# Side-chain replacements in a nanobody directed at MoaE

The target was the molybdenum cofactor biosynthesis protein MoaE from a Dehalococcoidia bacterium.

Target sequence: MLIRVTSEQLHPQEAIDAVRQNEAGAIDVFLGIVRNSNKGRAVNHLVYEAYPSMAEKTMLELAEEAVERFDLTGSAVLHRTGRLEIGETSLLVAVSAGHRAATFEAGHWLVNEIKRRVPVWKKEVWADGEEWIEGPESLGIERAPASIQDS

Starting nanobody, numbered sequentially along the chain: EVQLVESGGGLVQPGGSLRLSCAASGRTSDVIAMGWYRQAPGKGRELVAGINARDGVTGYADSVKGRFTISRDNAKNTLYLQMNSLRPEDTAVYYCAFLSSYDEGGGIYKKVYWGQGTLVTVSS

Folding the sequences together gives this model.
Amino acid sequence: MLIRVTSEQLHPQEAIDAVRQNEAGAIDVFLGIVRNSNKGRAVNHLVYEAYPSMAEKTMLELAEEAVERFDLTGSAVLHRTGRLEIGETSLLVAVSAGHRAATFEAGHWLVNEIKRRVPVWKKEVWADGEEWIEGPESLGIERAPASIQDS
Amino acid sequence: EVQLVESGGGLVQPGGSLRLSCAASGRTSDVIAMGWYRQAPGKGRELVAGINARDGVTGYADSVKGRFTISRDNAKNTLYLQMNSLRPEDTAVYYCAFLSSYDEGGGIYKKVYWGQGTLVTVSS
């Protein structure tokens, strides 16, 4: 099991290698990456802040929960901190299991729980300012239809 | 929906101590972490101390390790920063920050709540 909070660039192959096992028939990998826009504004870069002592503990607990819940053969969770440019990876998750269905279910669950429970702060920096926000990459916001009405 | 009010700032000599307080009101059930930021003149905000709301695990910036202690009183909904062995470079506006996570519309959101800040000046 590989857990890391680091200011260094994340490398997907390291996570893949950490979860590869002979009894695993599938590996699923998620990359959270910096987009060039958010809420109609051009994004210049992001800043992620966390303390490894705090964030890694929660990441490890979640990875262990995923292994137990989905019968995984391996799990890896890495989060980058500091300044990230457009296109760089902020979150790297890899899971392995005997069969593909468990990897997809675990990957989805684990990414959501990381976003829900891991204490990492994100700041978006735009051409004309900056704001501490939870960015669209954390969203399951469906696009709202104009005609939905509660009665 | 969380309101934060800092207090305890002031003027202190090098080597002195201050204790900052952050009183929280409103709904805090979604808070996953709390922390102290500081902003020195002409600089960006810096996270100096944090505490996990669930398990109380703490983290500190290297510049304050061994001198600053973050703590909380859940009964009073109050976050503290004990600052010892203060130095002139600790002069800044200190901000309390609460990180919340919540579900809405099928998505997972985080929000940072900020206090208004309290000024700490370390000068002889």

All structures and changes in binding described here were predicted by computer, and none was measured in the laboratory.

## N52F

In the starting design, the first incumbent, N52 of CDR2 formed a hydrogen bond with T58 on a target helix. Our calculations indicated that N52F strongly disfavored complex formation. No reliable pose emerged, so the new contacts were unknown. Phenylalanine probably failed to fit a site suited to a small amide, and it could not replace the hydrogen bond.

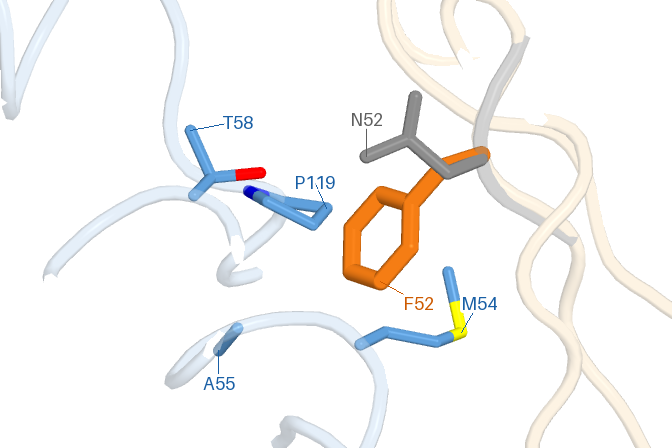
N52F laid onto the earlier pose near target M54, A55, T58 and P119, with the old side chain gray, the new one orange and target residues blue. Only one of the repeated predictions is pictured each time, with dashes for its possible hydrogen bonds; the discussion ignores those that don't recur across predictions.

## R54L

The binder's R54, in CDR2, formed a salt bridge with target E61 while lying near the like charge of target R117. Our model estimated that R54L diminished binding. The leucine only grazed R117, the pose shifted, and neighboring binder residue D55 lost its salt bridge with target K57. Removing the possible repulsion apparently did not make up for the lost ion pairs.

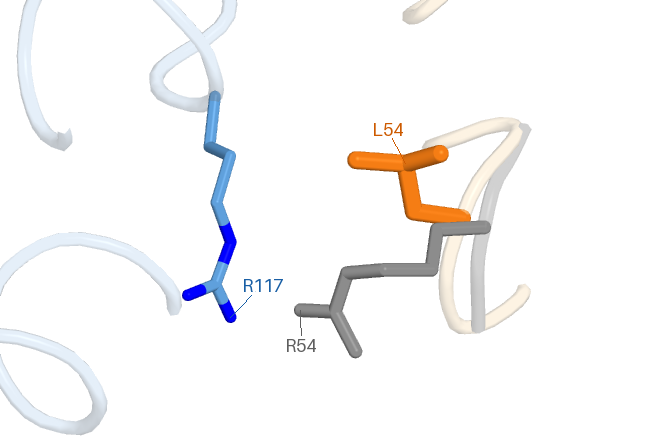
R54L beside target R117, with the old binder laid onto the new pose.

## D103Y

In CDR3, D103 formed a salt bridge with target R116. The predicted effect of D103Y was to leave affinity about the same. The tyrosine found no steady partner, and binder S101 lost its hold on R116. In the shifted pose, however, binder I32 gained packing against target R116 and P119, and binder Y102 formed a hydrogen bond with target K39. These gains may have offset the losses. The incumbent was retained.

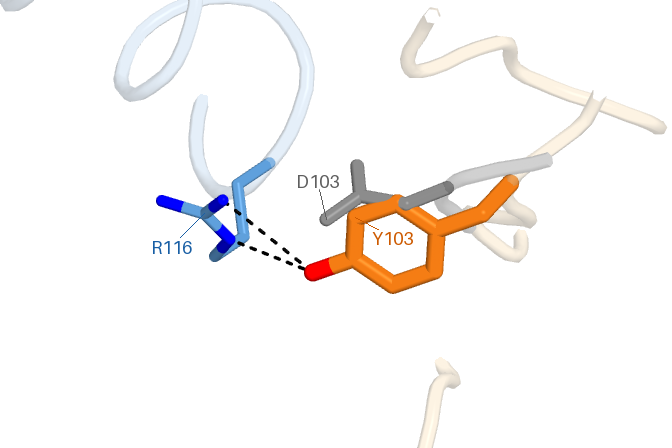
D103Y near target R116, with the old binder laid onto the new pose.

## D103S+I108Y

This variant paired another replacement of the salt-bridging D103 with one at CDR3 residue I108, which lay against target N112, K115 and R116. The modelled interaction with the target suffered. The serine made no lasting contact, and the tyrosine kept the isoleucine's partners, but the pose moved and binder K110 stopped packing against target K115. The bulky ring may have displaced the loop, although its effect could not be separated from that of the serine.

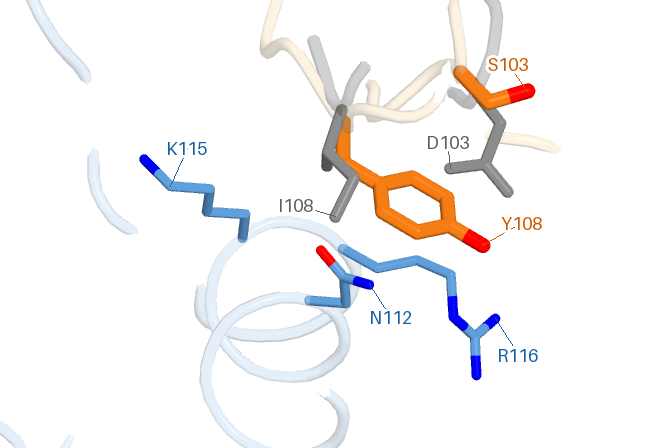
D103S+I108Y with target N112, K115 and R116, the old binder laid onto the new pose.

## I32A+L99I

The binder's I32, in CDR1, rested against target R117, while L99 in CDR3 covered target P119, V120 and W121. With I32A+L99I, the nanobody was expected to bind far less strongly. The complex could not be posed with confidence. Shortening one hydrophobic side chain and moving the branch point of another may have spoiled the fit over this stretch, but neither replacement was tested alone.

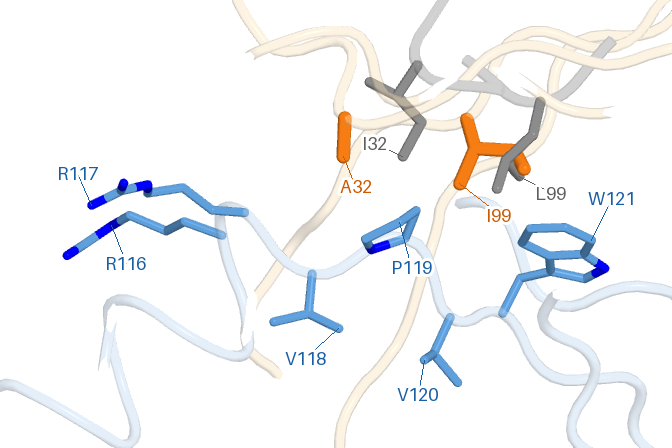
I32A+L99I beside the target segment from R116 to W121.

## G50L

G50 in CDR2 made only glancing contact with target Y51 and M54. Once G50L was made, the computed interaction was roughly preserved. The leucine packed against target M54 and W121, and binder N52 also gained contact with M54. As the pose adjusted, binder A33 lost target W121, and binder L47 lost both its packing and its backbone hydrogen bond with target Y51. The added bulk seemed merely to trade one set of contacts for another, and the incumbent stayed.

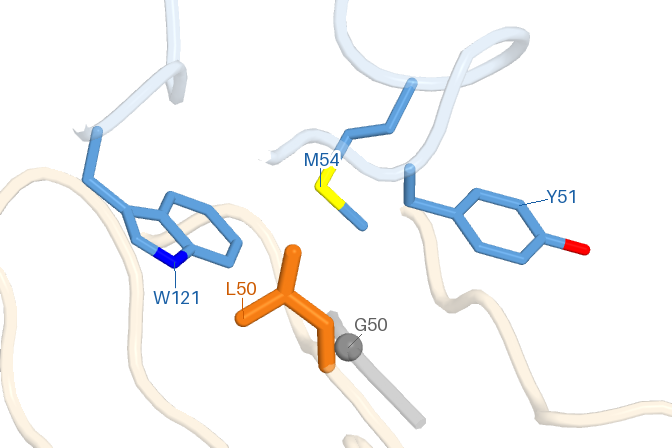
G50L among target Y51, M54 and W121.

## S101A+D103E

Both of these CDR3 residues engaged target R116: S101 packed against it and hydrogen-bonded to its backbone, and D103 paired with its charge. Our calculations indicated that S101A+D103E favored complex formation. The alanine kept the packing without the hydrogen bond, and the glutamate kept the salt bridge. In the new pose, binder I32 also reached target R116 and P119, and binder K110 gained a hydrogen bond to the backbone of target V120.

The longer acid may have let the loop settle differently while still holding R116, but the credit belonged to the pair. This variant became the incumbent.

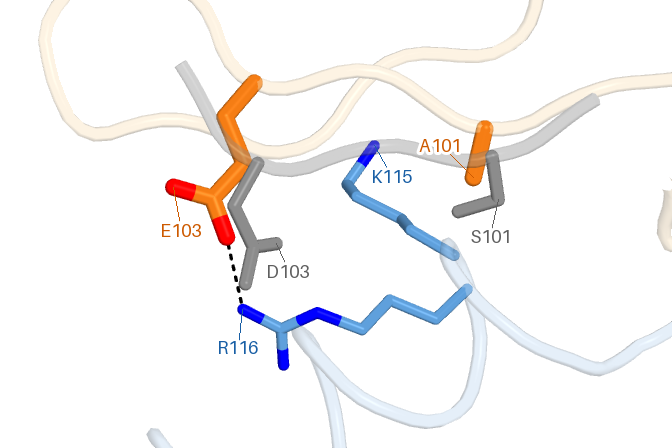
S101A+D103E with target K115 and R116, the old binder laid onto the new pose.

## A97V+I108L

A97, at the base of CDR3, brushed target W121, while binder I108 packed against target N112, K115 and R116. Our model estimated that A97V+I108L diminished binding. The valine still only brushed W121, and the leucine lost contact with K115. Binder Y37 gained packing against target E49, but binder K110 lost its hydrogen bond to target V120. A looser CDR3 fit was a plausible cause, though either replacement could have produced it.

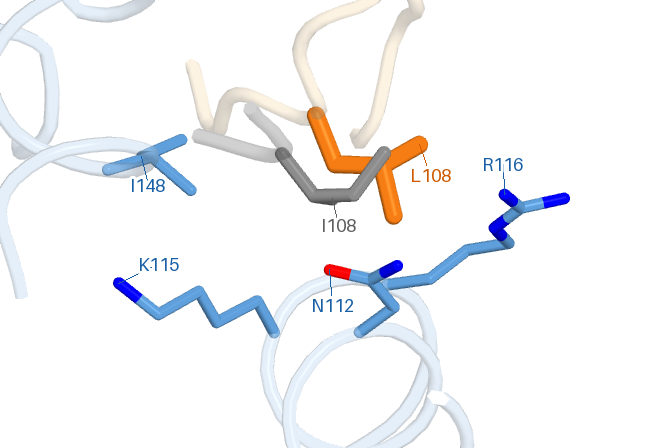
The I108L replacement of this variant, with target N112, K115, R116 and I148.

## D55Y

D55 in CDR2 formed a salt bridge with target K57 and sat near the like-charged target E61. The predicted consequence of D55Y was a large drop in affinity. The tyrosine lay against target E61 and L62 and hydrogen-bonded to target E65, but the salt bridge was gone. The shifted binder also lost the contacts of its I32, Y37 and L47 with target P119, E49 and W121, respectively. The ring's new partners farther along the helix may have drawn the nanobody out of register.

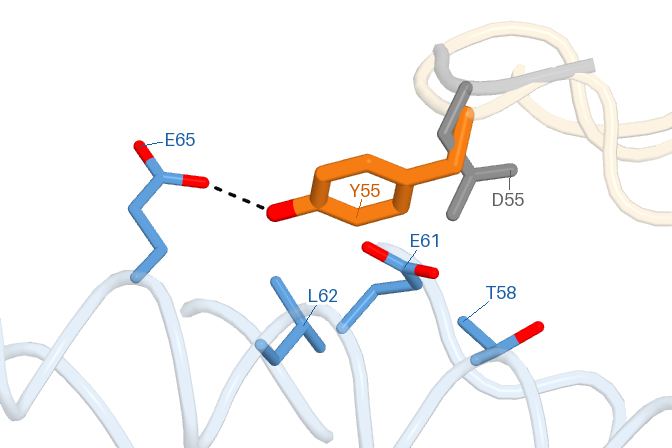
D55Y with target T58, E61, L62 and E65, the old binder laid onto the new pose.

## K110R

K110 in CDR3 packed against target K115 and hydrogen-bonded to the backbone of target V118 and V120. In the prediction for K110R, the interaction with the target benefited. The arginine kept those contacts and added hydrogen bonds to the backbone of target I114 and K115, while binder A33 gained packing against target P119.

A guanidinium group spreads its hydrogen-bond donors more widely than a lysine amine does, which probably suited the backbone carbonyls where the target helix ended. K110R was carried forward in the new incumbent.

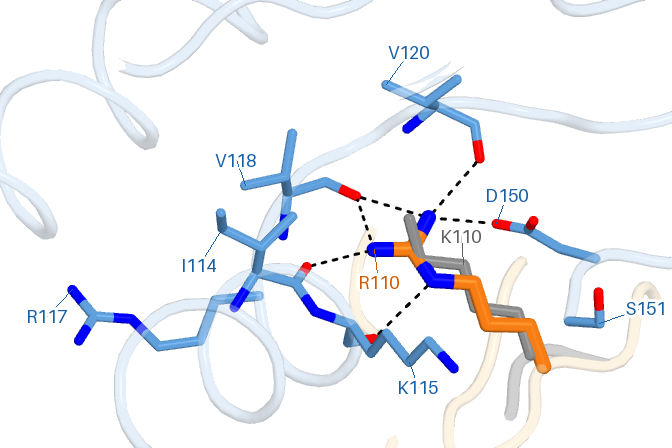
K110R with nearby target residues, including I114, K115, V118 and V120.

## V57A

V57 in CDR2 packed against M54 and K57 on the target helix. Carrying V57A, the nanobody was expected to bind less strongly. The alanine scarcely reached either residue, and the pose shifted. The valine's methyl groups had probably supplied useful nonpolar contact with the methionine and the aliphatic part of the lysine.

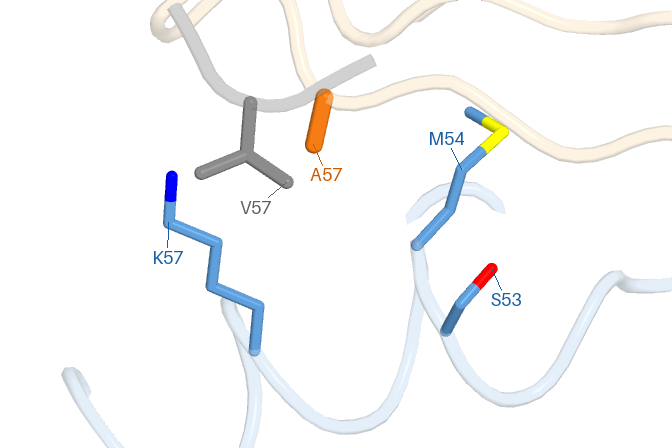
V57A beside target S53, M54 and K57.

## A33M

A33 in CDR1 rested on target P119 and W121. Once A33M was made, the modelled interaction was strengthened. The methionine kept both partners and extended to target Y51 and M54. In the adjusted pose, binder N52 packed against target M54 and binder A97 against target W121. Binder L47 and A61 gave up their backbone hydrogen bonds with target Y51, and L47 also left W121.

A long, flexible, nonpolar side chain apparently bridged this hydrophobic patch well enough to outweigh those losses. The variant became the incumbent.

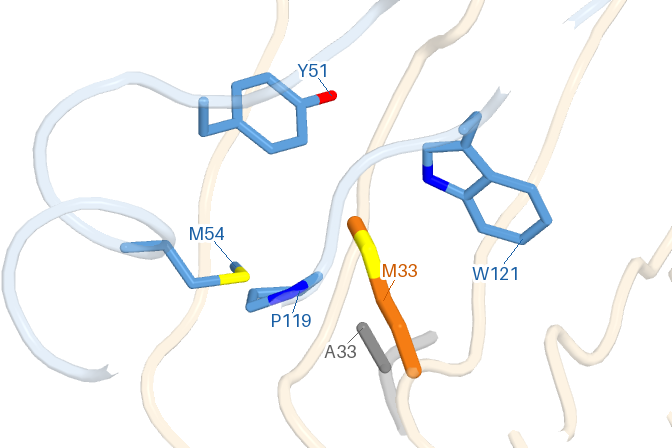
A33M among target Y51, M54, P119 and W121.

## L99N

In the incumbent, L99 of CDR3 packed against target W121. Our calculations indicated that L99N disfavored complex formation. The asparagine still touched W121, and binder L47 regained contact with that ring. However, binder I32 lost target P119, and binder M33 lost target Y51 and M54. Leucine's shape and nonpolar surface may have helped seat CDR1 in a way the amide could not.

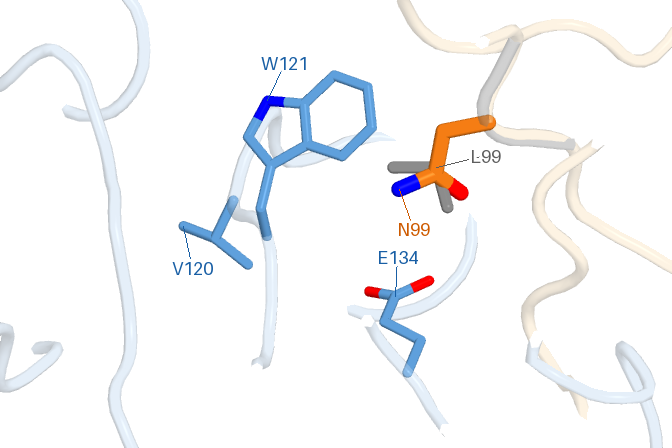
L99N with target V120, W121 and E134, the old binder laid onto the new pose.

## R54N

The binder's R54 now packed against target R117 despite their like charges, and no longer formed its salt bridge with target E61. Our model estimated that R54N diminished binding. The shorter asparagine made only slight contact with R117, and no other contacts changed. Arginines can stack against each other, so the loss of reach probably mattered more than any relief of repulsion, as may also have been true for leucine.

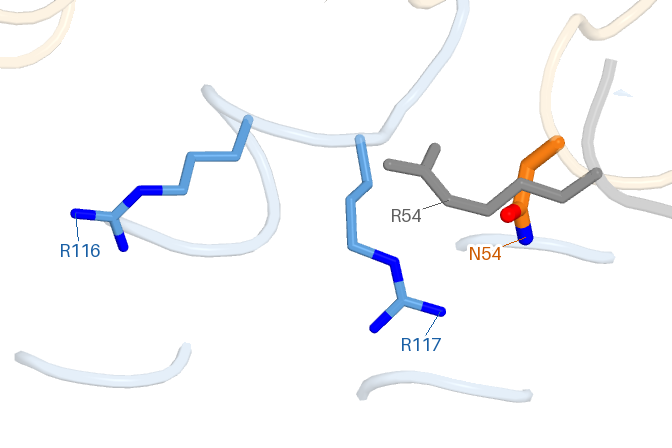
R54N near target R116 and R117.

## R54E

The next replacement reversed the charge of binder R54, which still lay against target R117. The computed effect of R54E was to lower affinity sharply. The glutamate formed a salt bridge with R117 but also sat near the negative charge of target E61. The shifted pose restored the backbone hydrogen bonds from binder L47 and A61 to target Y51, while costing binder I32 its contact with target P119 and binder M33 its contact with Y51.

An acid between oppositely charged target residues probably just exchanged one repulsion for another while disturbing the packing. Arginine outperformed every alternative tried here.

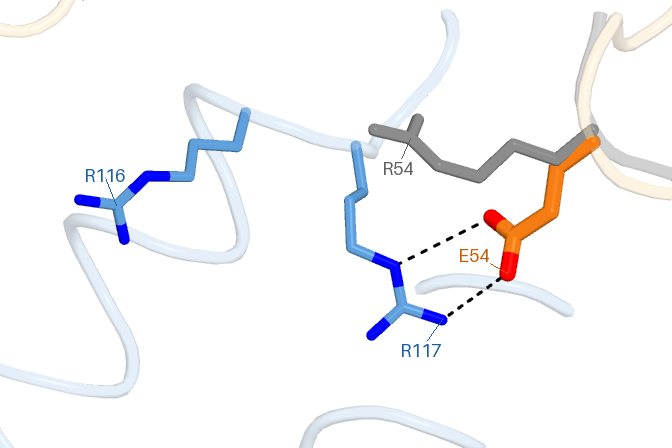
R54E near target R116 and R117.

## G59M

G59 in CDR2 lightly touched target Y51 and M54. With G59M, the predicted interaction suffered badly. The methionine packed against both residues, and binder K111 reached target L139. Yet framework residue Y37 lost its hydrogen bond to target E49, and framework V48 and A49 lost their backbone hydrogen bonds with target Y51. The new side chain probably acted as a wedge where the framework needed to approach closely.

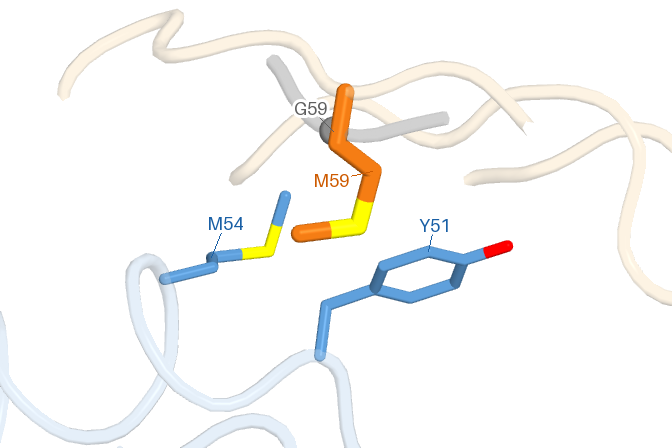
G59M against target Y51 and M54.

## M33L+G50V

The binder's M33 spanned target Y51, M54, P119 and W121, while its G50 only skimmed Y51 and M54. With M33L+G50V, the nanobody was expected to bind much less strongly. The leucine kept only P119 and W121, and the valine took over the packing against Y51 and M54. Binder V48 and A49 lost their backbone hydrogen bonds with target Y51, and binder V57 lost target M54.

Dividing the patch between two branched residues apparently fitted less well than covering it with one methionine. Neither could be blamed alone, particularly as leucine had earlier been tolerated at binder position 50.

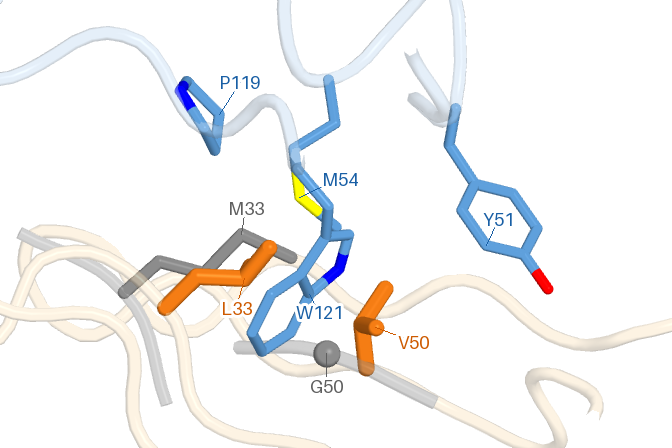
M33L+G50V among target Y51, M54, P119 and W121.

## The resulting nanobody and the target's preferences

The best design combined A33M, S101A, D103E and K110R. It had a confidently modelled interface and was predicted to bind far better than the starting nanobody.

Final sequence: EVQLVESGGGLVQPGGSLRLSCAASGRTSDVIMMGWYRQAPGKGRELVAGINARDGVTGYADSVKGRFTISRDNAKNTLYLQMNSLRPEDTAVYYCAFLSAYEEGGGIYRKVYWGQGTLVTVSS

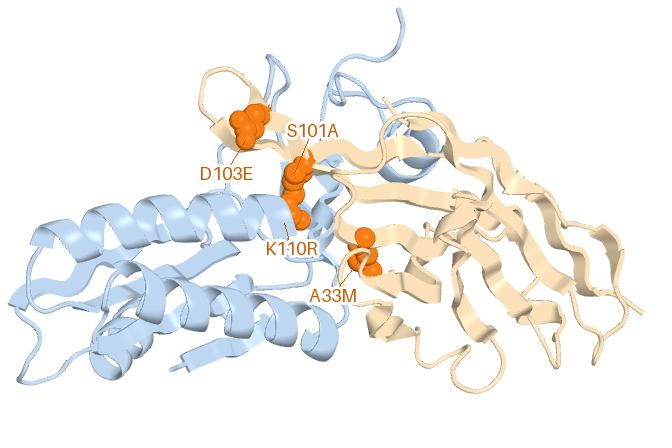
The final complex, with the target pale blue, the binder pale orange and side chains that differ from the start shown as orange spheres.

The predictions favored continuous nonpolar cover over target Y51, M54, P119 and W121. Methionine at binder position 33 spanned this patch, supported by I32, V57 and L99. Variants that made these supporting residues smaller or more polar fared worse.

Around target N112 to V120, the predictions favored arginine at binder position 110 to donate hydrogen bonds to the backbone. They also favored A101 and E103 together against target R116, although that salt bridge appeared dispensable when other contacts compensated. Isoleucine remained preferred at binder position 108, where alternatives were tested only in pairs.

In CDR2, the computed preferences were a small polar N52 for target T58, an acidic D55 for target K57, and a long, basic R54 beside target R117. The changes to avoid were aromatic rings at binder positions 52 and 55, an acid at 54 and bulk at 59. More generally, the predictions disfavored new contacts that came at the expense of the framework's hydrogen bonds from Y37 to target E49 and from V48 and A49 to target Y51.